The surface this binder covers is a mostly helical face of holo-[acyl-carrier-protein] synthase from Halarsenatibacteraceae, together with the loops beside it. Aromatic and aliphatic side chains lie there among arginines and acidic groups. The binder is a nanobody of 125 residues that reaches this face with all three of its CDR loops.

Target sequence: MIIGHGVDIVEIARVENILNRFPDRFMSRVFTEEEKKYCRNQVVPAESFSARLAAKEAVYKALSPEIDILYWQEIEVVCFPEQIGIPKLKLRGETENLEKRLGIKNWHLSLSHEREYAAASVIAEGGD

Starting nanobody: QVQLVESGGGSVQAGGSLRLSCAASGQDLFGSIAGWFRQAPGKEREGVAALNTLFGSTYYADSVKGRFTVSLDNAKNTVYLQMNSLKPEDTALYYCAAFHGGLLEQFFKGRNLYWGQGTQVTVSA

Here is the predicted structure of the unmutated complex.
């Protein structure tokens, strides 16, 4: 059973500008330590940060209207070494509590980026 | 948790200016939505202006566009509302609010906001 879906698109240049102006504050507010480690190791870090920002907003949309607050760091994009190029979602905290209350068992995440934009698509799936 | 303290309200003649301040403590406003609501006697509380502190985008109610400016001083963790060309209909209790979500549209729904106590603005004809 599909419980929700969301899509979001983020302009990479805008994220890159924020990273240049407020690197520590932006990263500490929005991204987990694991996300920072992954993105900093990429050839174009701004692309990876933008894709993760889009993913967090897409999850928020997929959980609407039940979700009240987007907590940036409670929505983590995880990349496992065995599954290079296959990102997964991990939810924590109040967002995880909502996930459980809604009966969500699986998330399907796809990330894409082109020179100007990064996009994320998510589907929340229940057990039915 | 964040605590918000407004200041700068008062009485002014029509055409005058006031600057409201909202000092935040407990949490950094950066990365949040911060802004202002107002409530005139006998009316519902309405959104006036907001700032996405991360991306710098702003929203203004049509009734205040071109007259009011919202801004943030990151060093002081303080959001401001510069109110110019004030009119008697701007008379209201002005509330500072902060929203730790990332979406400007959710701020104006008025749910899950941190609120200040309000500061009175009175504009005489």

Residues are numbered sequentially along each chain, without an antibody numbering scheme. Every structure and outcome here reflects a computer model's picture of the interface, and none is a laboratory measurement. Each round makes one or more swaps in the parent sequence, the best design so far, and is judged against it.

The first round makes N112Y in CDR3, where the binder's asparagine rests against the target's Ile69. The swap is predicted to be harmless, with no real gain. Tyrosine meets the same isoleucine and finds no new partner, so its extra surface seems to go unused. The parent sequence stays.

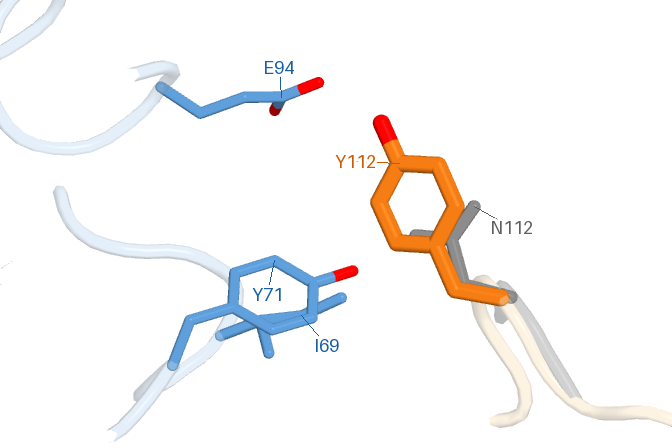
N112Y near target Ile69, Tyr71 and Glu94, with the old binder laid onto the new pose; in close-ups the old side chain is gray, the new one orange and target residues blue. In every panel, a dashed line is a polar contact in that particular model; the text goes by what most predictions agree on, which may be fewer bonds.

Round two combines H100N+G102S in CDR3. The binder's His100 only grazes target Arg29, Ile69 and Leu70, while Gly102 brushes Leu70 and Trp72. The pair is expected to make little difference and is not kept. Asn100 hydrogen-bonds to Arg29, Ser102 bonds to target Glu57 and touches Trp72, and the backbone of binder Gly31 also bonds to Trp72. These bonds may only repay the cost of stripping water from the polar groups.

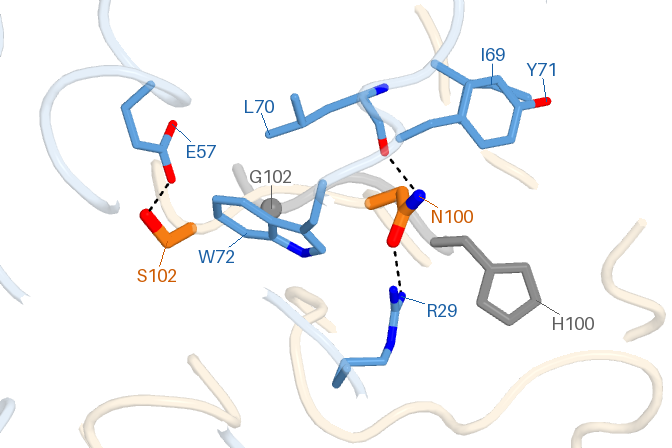
H100N+G102S with target Arg29, Glu57, Leu70 and Trp72.

In round three, D28N+L54F alters CDR1 and CDR2. The binder's Asp28 forms a salt bridge with target Arg25, and Leu54 lies against target Phe26. This combination is predicted to be harmful, and the model cannot place the binder reliably. Losing the charge or crowding a rigid ring against Phe26 could each be responsible.

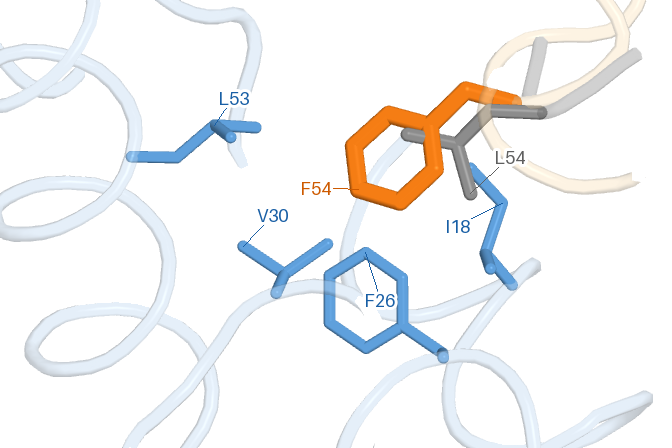
L54F with target Ile18, Phe26, Val30 and Leu53.

Round four tries L54M+G102S, again replacing the leucine beside target Phe26 and the glycine near Leu70 and Trp72. These swaps are expected to help, and they enter the parent sequence. Met54 spans target Ile18, Phe26 and Trp72, and Ser102 hydrogen-bonds to Glu57. The binder's framework residue Asn74 gains contact with target Phe22, and His100 forms a backbone-to-backbone bond with Leu70. Flexible methionine plausibly follows this hydrophobic patch better than leucine, though neither swap is tested alone.

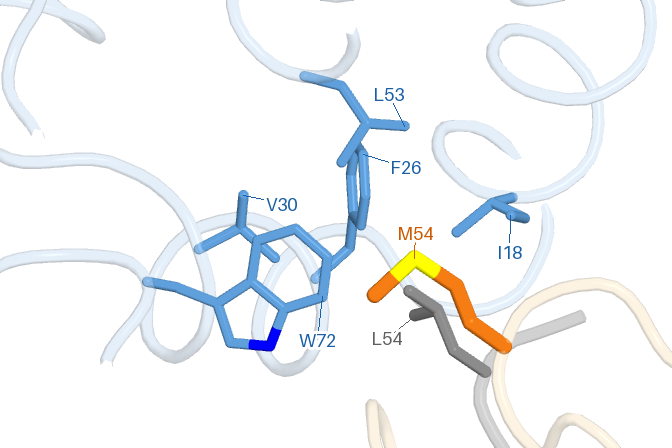
L54M with target Ile18, Phe26 and Trp72.

S102N, in round five, replaces the serine bonded to target Glu57. It is expected to hurt, so serine stays. Asparagine keeps a bond to Glu57 and presses against both that residue and Trp72, while binder Asn74 loses Phe22. The larger side chain may nudge the nanobody out of position.

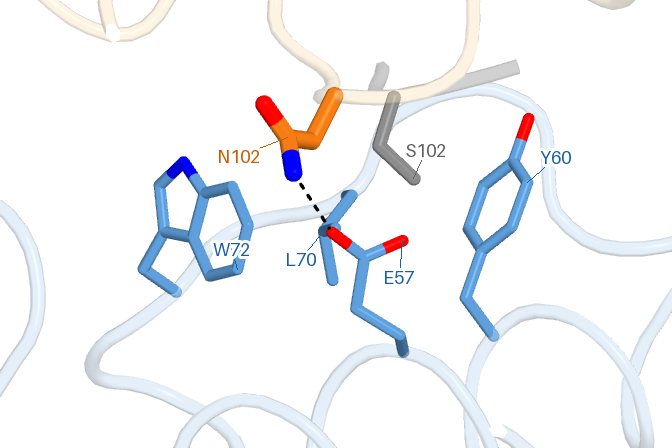
S102N with target Glu57, Tyr60, Leu70 and Trp72.

Round six adds a hydroxyl to CDR3 with F99Y, where the phenylalanine makes only glancing contact with target Tyr60 and Asp68. The prediction is that this is harmful. Tyr99 gains a hydrogen bond to Tyr60, so the contacts do not explain the decline, and the swap is dropped.

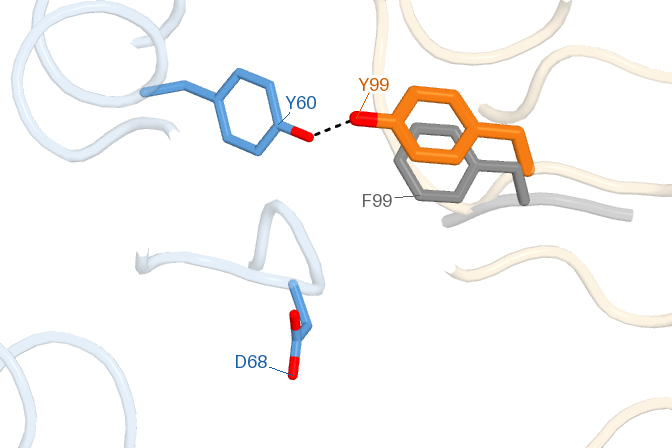
F99Y with target Tyr60 and Asp68.

Round seven introduces two serines, F30S+G101S. The binder's Phe30 nestles among target Phe22, Arg25 and Phe26, with its backbone bonded to Arg29, and Gly101 skims Tyr60 and Leu70. Together the swaps are predicted to be very harmful, and no dependable binding arrangement emerges. Removing a ring from an aromatic cluster is a plausible cause, but replacing the glycine may matter as well.

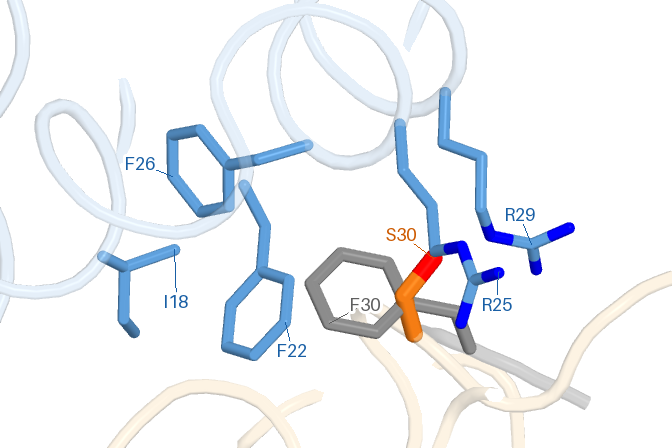
F30S with target Phe22, Arg25, Phe26 and Arg29.

Round eight makes G101K alone, at the same glycine near target Tyr60 and Leu70. Lysine is expected to hurt badly, and the binder's placement is again uncertain. The position may lack room for a side chain, or the loop may need a backbone shape that glycine adopts most easily.

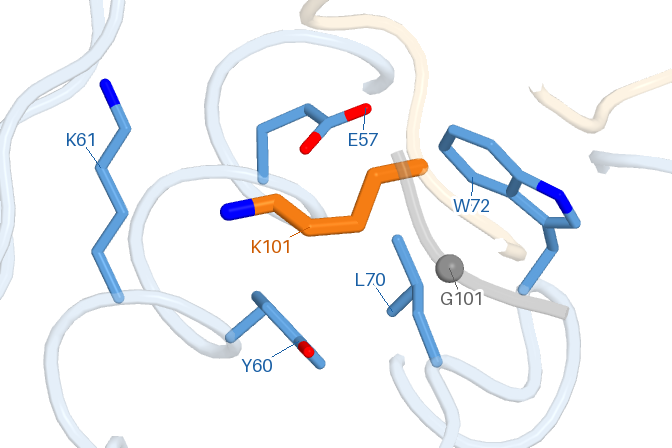
G101K with target Glu57, Tyr60, Lys61 and Leu70.

F55R+S57Q changes CDR2 in round nine. The binder's Phe55 lies against target Arg14, Ile18 and Leu53, its backbone bonded to Arg14, while Ser57 hardly reaches that arginine. The pair is predicted to be harmless but no improvement, leaving the parent sequence unchanged. Arg55 forms salt bridges with target Asp8 and Glu57 and bonds to the backbone of Ile9, and Gln57 finds no lasting partner. Binder Phe30 trades Arg25 for Ile18, which Met54 loses. The new electrostatic contacts appear roughly to offset the lost packing.

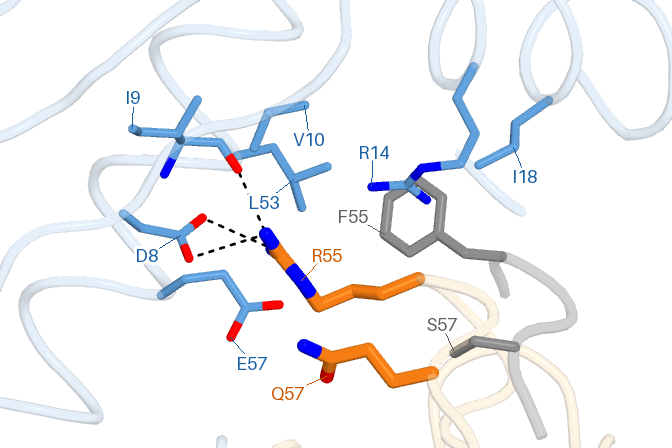
F55R+S57Q with target Asp8, Ile9, Arg14 and Glu57.

Round ten makes Q106K in CDR3, where glutamine now only brushes target Ser64. The swap is predicted to be helpful and is carried forward. Lys106 forms a salt bridge with target Asp68 and a hydrogen bond to the backbone of Ile67. Its long, positively tipped side chain seems well matched to a loop offering both a carboxylate and a carbonyl.

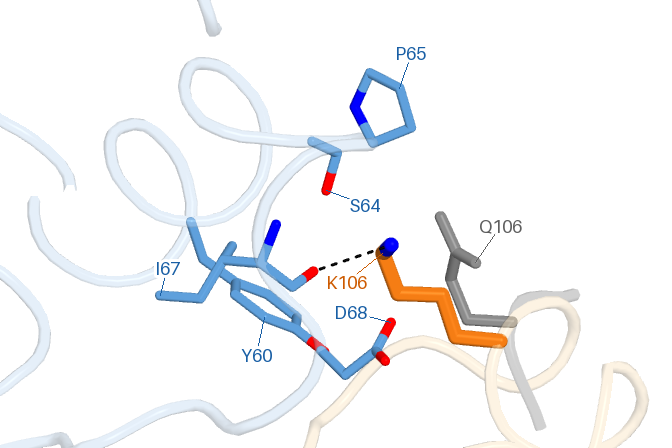
Q106K with target Ser64, Ile67 and Asp68.

In round eleven, F99H+S102D replaces the phenylalanine that now leans on target Asp68 and the serine bonded to Glu57. The two are expected to hurt severely and are discarded. His99 bonds to the backbone of Asp68, while Asp102 touches Trp72 and brings its negative charge close to Glu57. Repulsion between the carboxylates is the likeliest explanation, although the histidine may contribute.

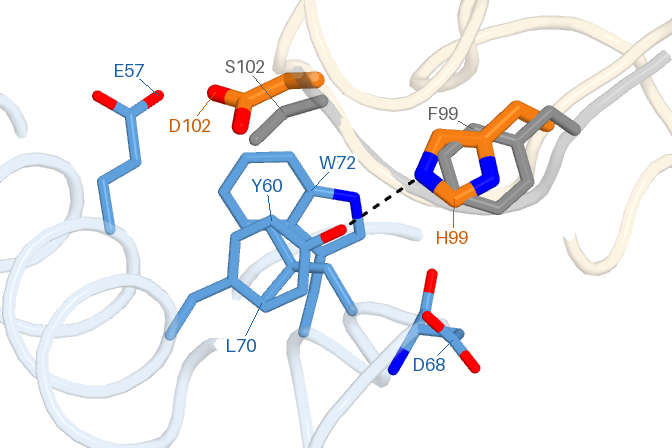
F99H+S102D with target Glu57, Asp68 and Trp72.

Round twelve pairs H100E+S102V. In the parent sequence, His100 is joined backbone to backbone with target Leu70, and Ser102 bonds to Glu57. The result is predicted to be harmful. Both bonds disappear, with Glu100 resting on target Ile69 and Val102 on Tyr60, Leu70 and Trp72. Binder Ser32 and Lys106 gain bonds to target Arg29 and Ser64, respectively, but these and the added packing apparently cannot make up the loss.

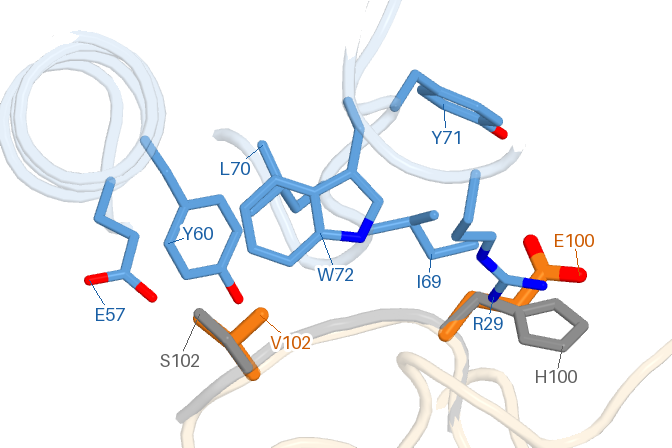
H100E+S102V with target Glu57, Tyr60, Ile69, Leu70 and Trp72.

Round thirteen reshapes two hydrophobic side chains with F30W+M54I. The binder's Phe30 sits against target Phe22, Arg25 and Phe26, and Met54 against Ile18 and Phe26. This is expected to hurt a great deal. Trp30 keeps the backbone bond to Arg29 but now contacts Ile18, Phe26, Arg29 and Val30, while Ile54 reaches only Trp72. Shape evidently matters as well as hydrophobicity, though the bulkier ring and the branched isoleucine cannot be judged separately.

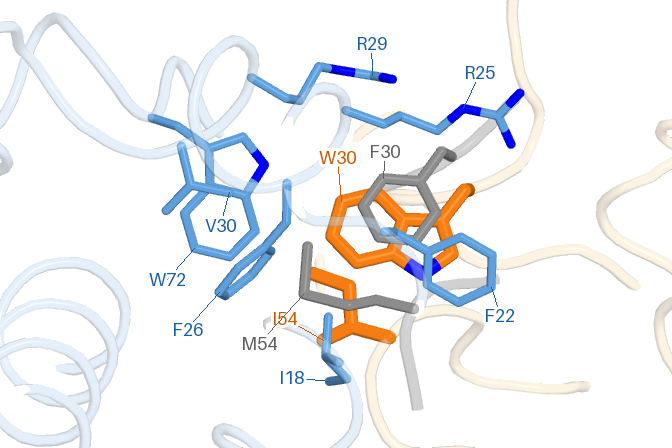
F30W+M54I with target Ile18, Phe22, Phe26 and Trp72.

H100N+K106L, in round fourteen, changes the histidine bonded to target Leu70 and the lysine that engages Ile67 and Asp68. The combination is predicted to be harmful and is set aside. Asn100 preserves the backbone bond, but Leu106 merely grazes target Tyr60, Ser64 and Ile67. Since asparagine was part of a neutral pair in round two, loss of the lysine's polar contacts is the more probable cause.

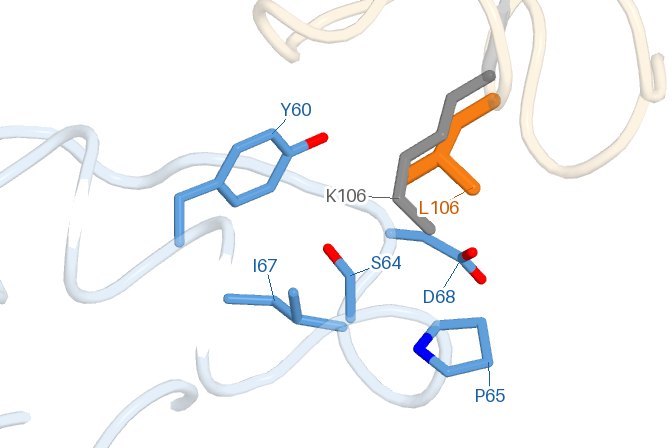
K106L with target Tyr60, Ser64, Ile67 and Asp68.

Round fifteen makes G31L+F55Y. The binder's Gly31, in CDR1, scarcely meets target Arg29 and Trp72, and Phe55 contacts Arg14, Ile18 and Leu53. The pair is expected to help and becomes part of the parent sequence. Leu31 fits against target Arg29, Val30 and Trp72, while Tyr55 keeps the ring's contacts and also touches and hydrogen-bonds to Glu57. Binder Lys106 settles against Asp68, although Phe30 loses its backbone bond to Arg29. Filling a gap and adding a hydroxyl without sacrificing packing could both contribute.

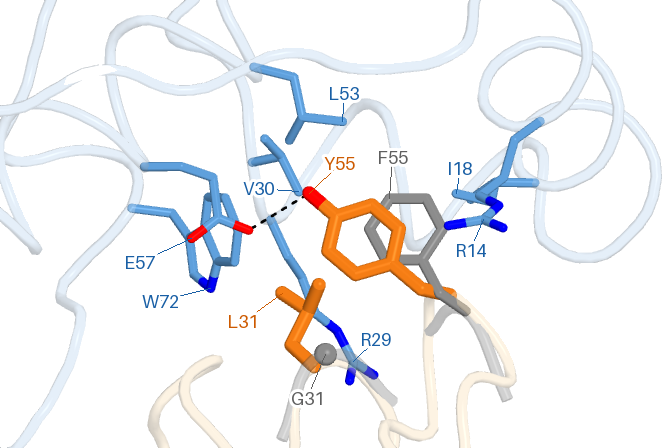
G31L+F55Y with target Arg29, Val30, Leu53, Glu57 and Trp72.

Round sixteen tests Y55T+F99Y, replacing the tyrosine that contacts target Arg14, Ile18, Leu53 and Glu57 and the phenylalanine beside Asp68. These swaps are predicted to be highly harmful. Thr55 makes just a backbone bond to Arg14, while Tyr99 lies against Tyr60 and Asp68, bonding to the former and the latter's backbone. Nearby binder residues rearrange, with Met54 giving up Phe26 and Trp72 for Leu53. Losing the ring at 55 probably compounds the penalty that F99Y showed alone.

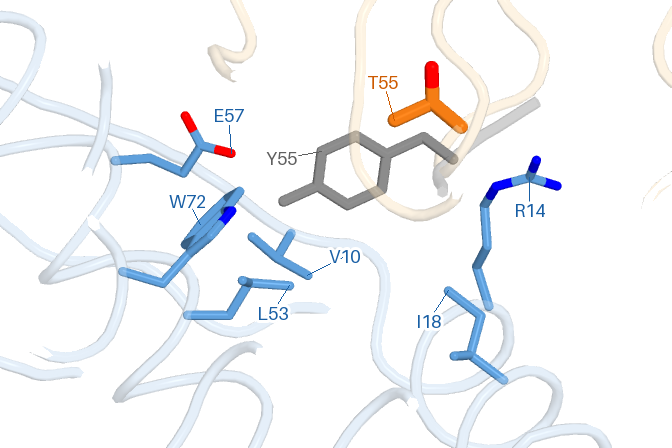
Y55T with target Arg14, Ile18, Leu53 and Glu57.

The best design overall is the one from round fifteen, carrying G31L+L54M+F55Y+G102S+Q106K. It is predicted to be far better than the starting nanobody, and its interface is modelled with confidence.

Final nanobody: QVQLVESGGGSVQAGGSLRLSCAASGQDLFLSIAGWFRQAPGKEREGVAALNTMYGSTYYADSVKGRFTVSLDNAKNTVYLQMNSLKPEDTALYYCAAFHGSLLEKFFKGRNLYWGQGTQVTVSA

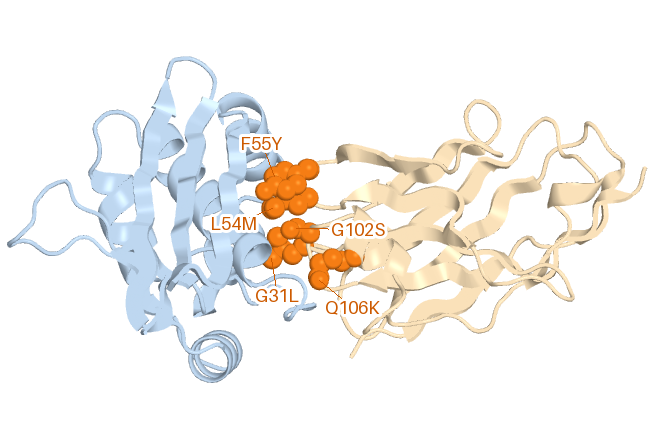
The whole final complex, with the target pale blue, the binder pale orange and side chains that differ from the start as orange spheres.

On this target, the predictions favor well-fitted hydrophobic side chains in CDR1 and CDR2. These are phenylalanine at binder position 30 against target Phe22 and Phe26, leucine at 31 against Val30 and Trp72, and methionine at 54 across Ile18, Phe26 and Trp72. Tyrosine at 55 combines packing with a bond to target Glu57, and the binder's Asp28 pairs with Arg25 and Arg29. Support for these choices comes from combined swaps, so individual contributions remain uncertain.

In CDR3, the predictions favor phenylalanine at 99, a backbone bond from 100 to target Leu70, glycine at 101, a small hydrogen-bond donor at 102 and lysine at 106. The binder's Leu103 contacts target Tyr60 and Lys61, while Arg111 and Asn112 join Lys106 around Asp68. The models argue against tyrosine at 99, lysine at 101 and asparagine at 102, and, less directly, against negative charge beside target Glu57 or small side chains in place of the rings at 30 and 55. An added hydrogen bond alone does not ensure a better predicted design.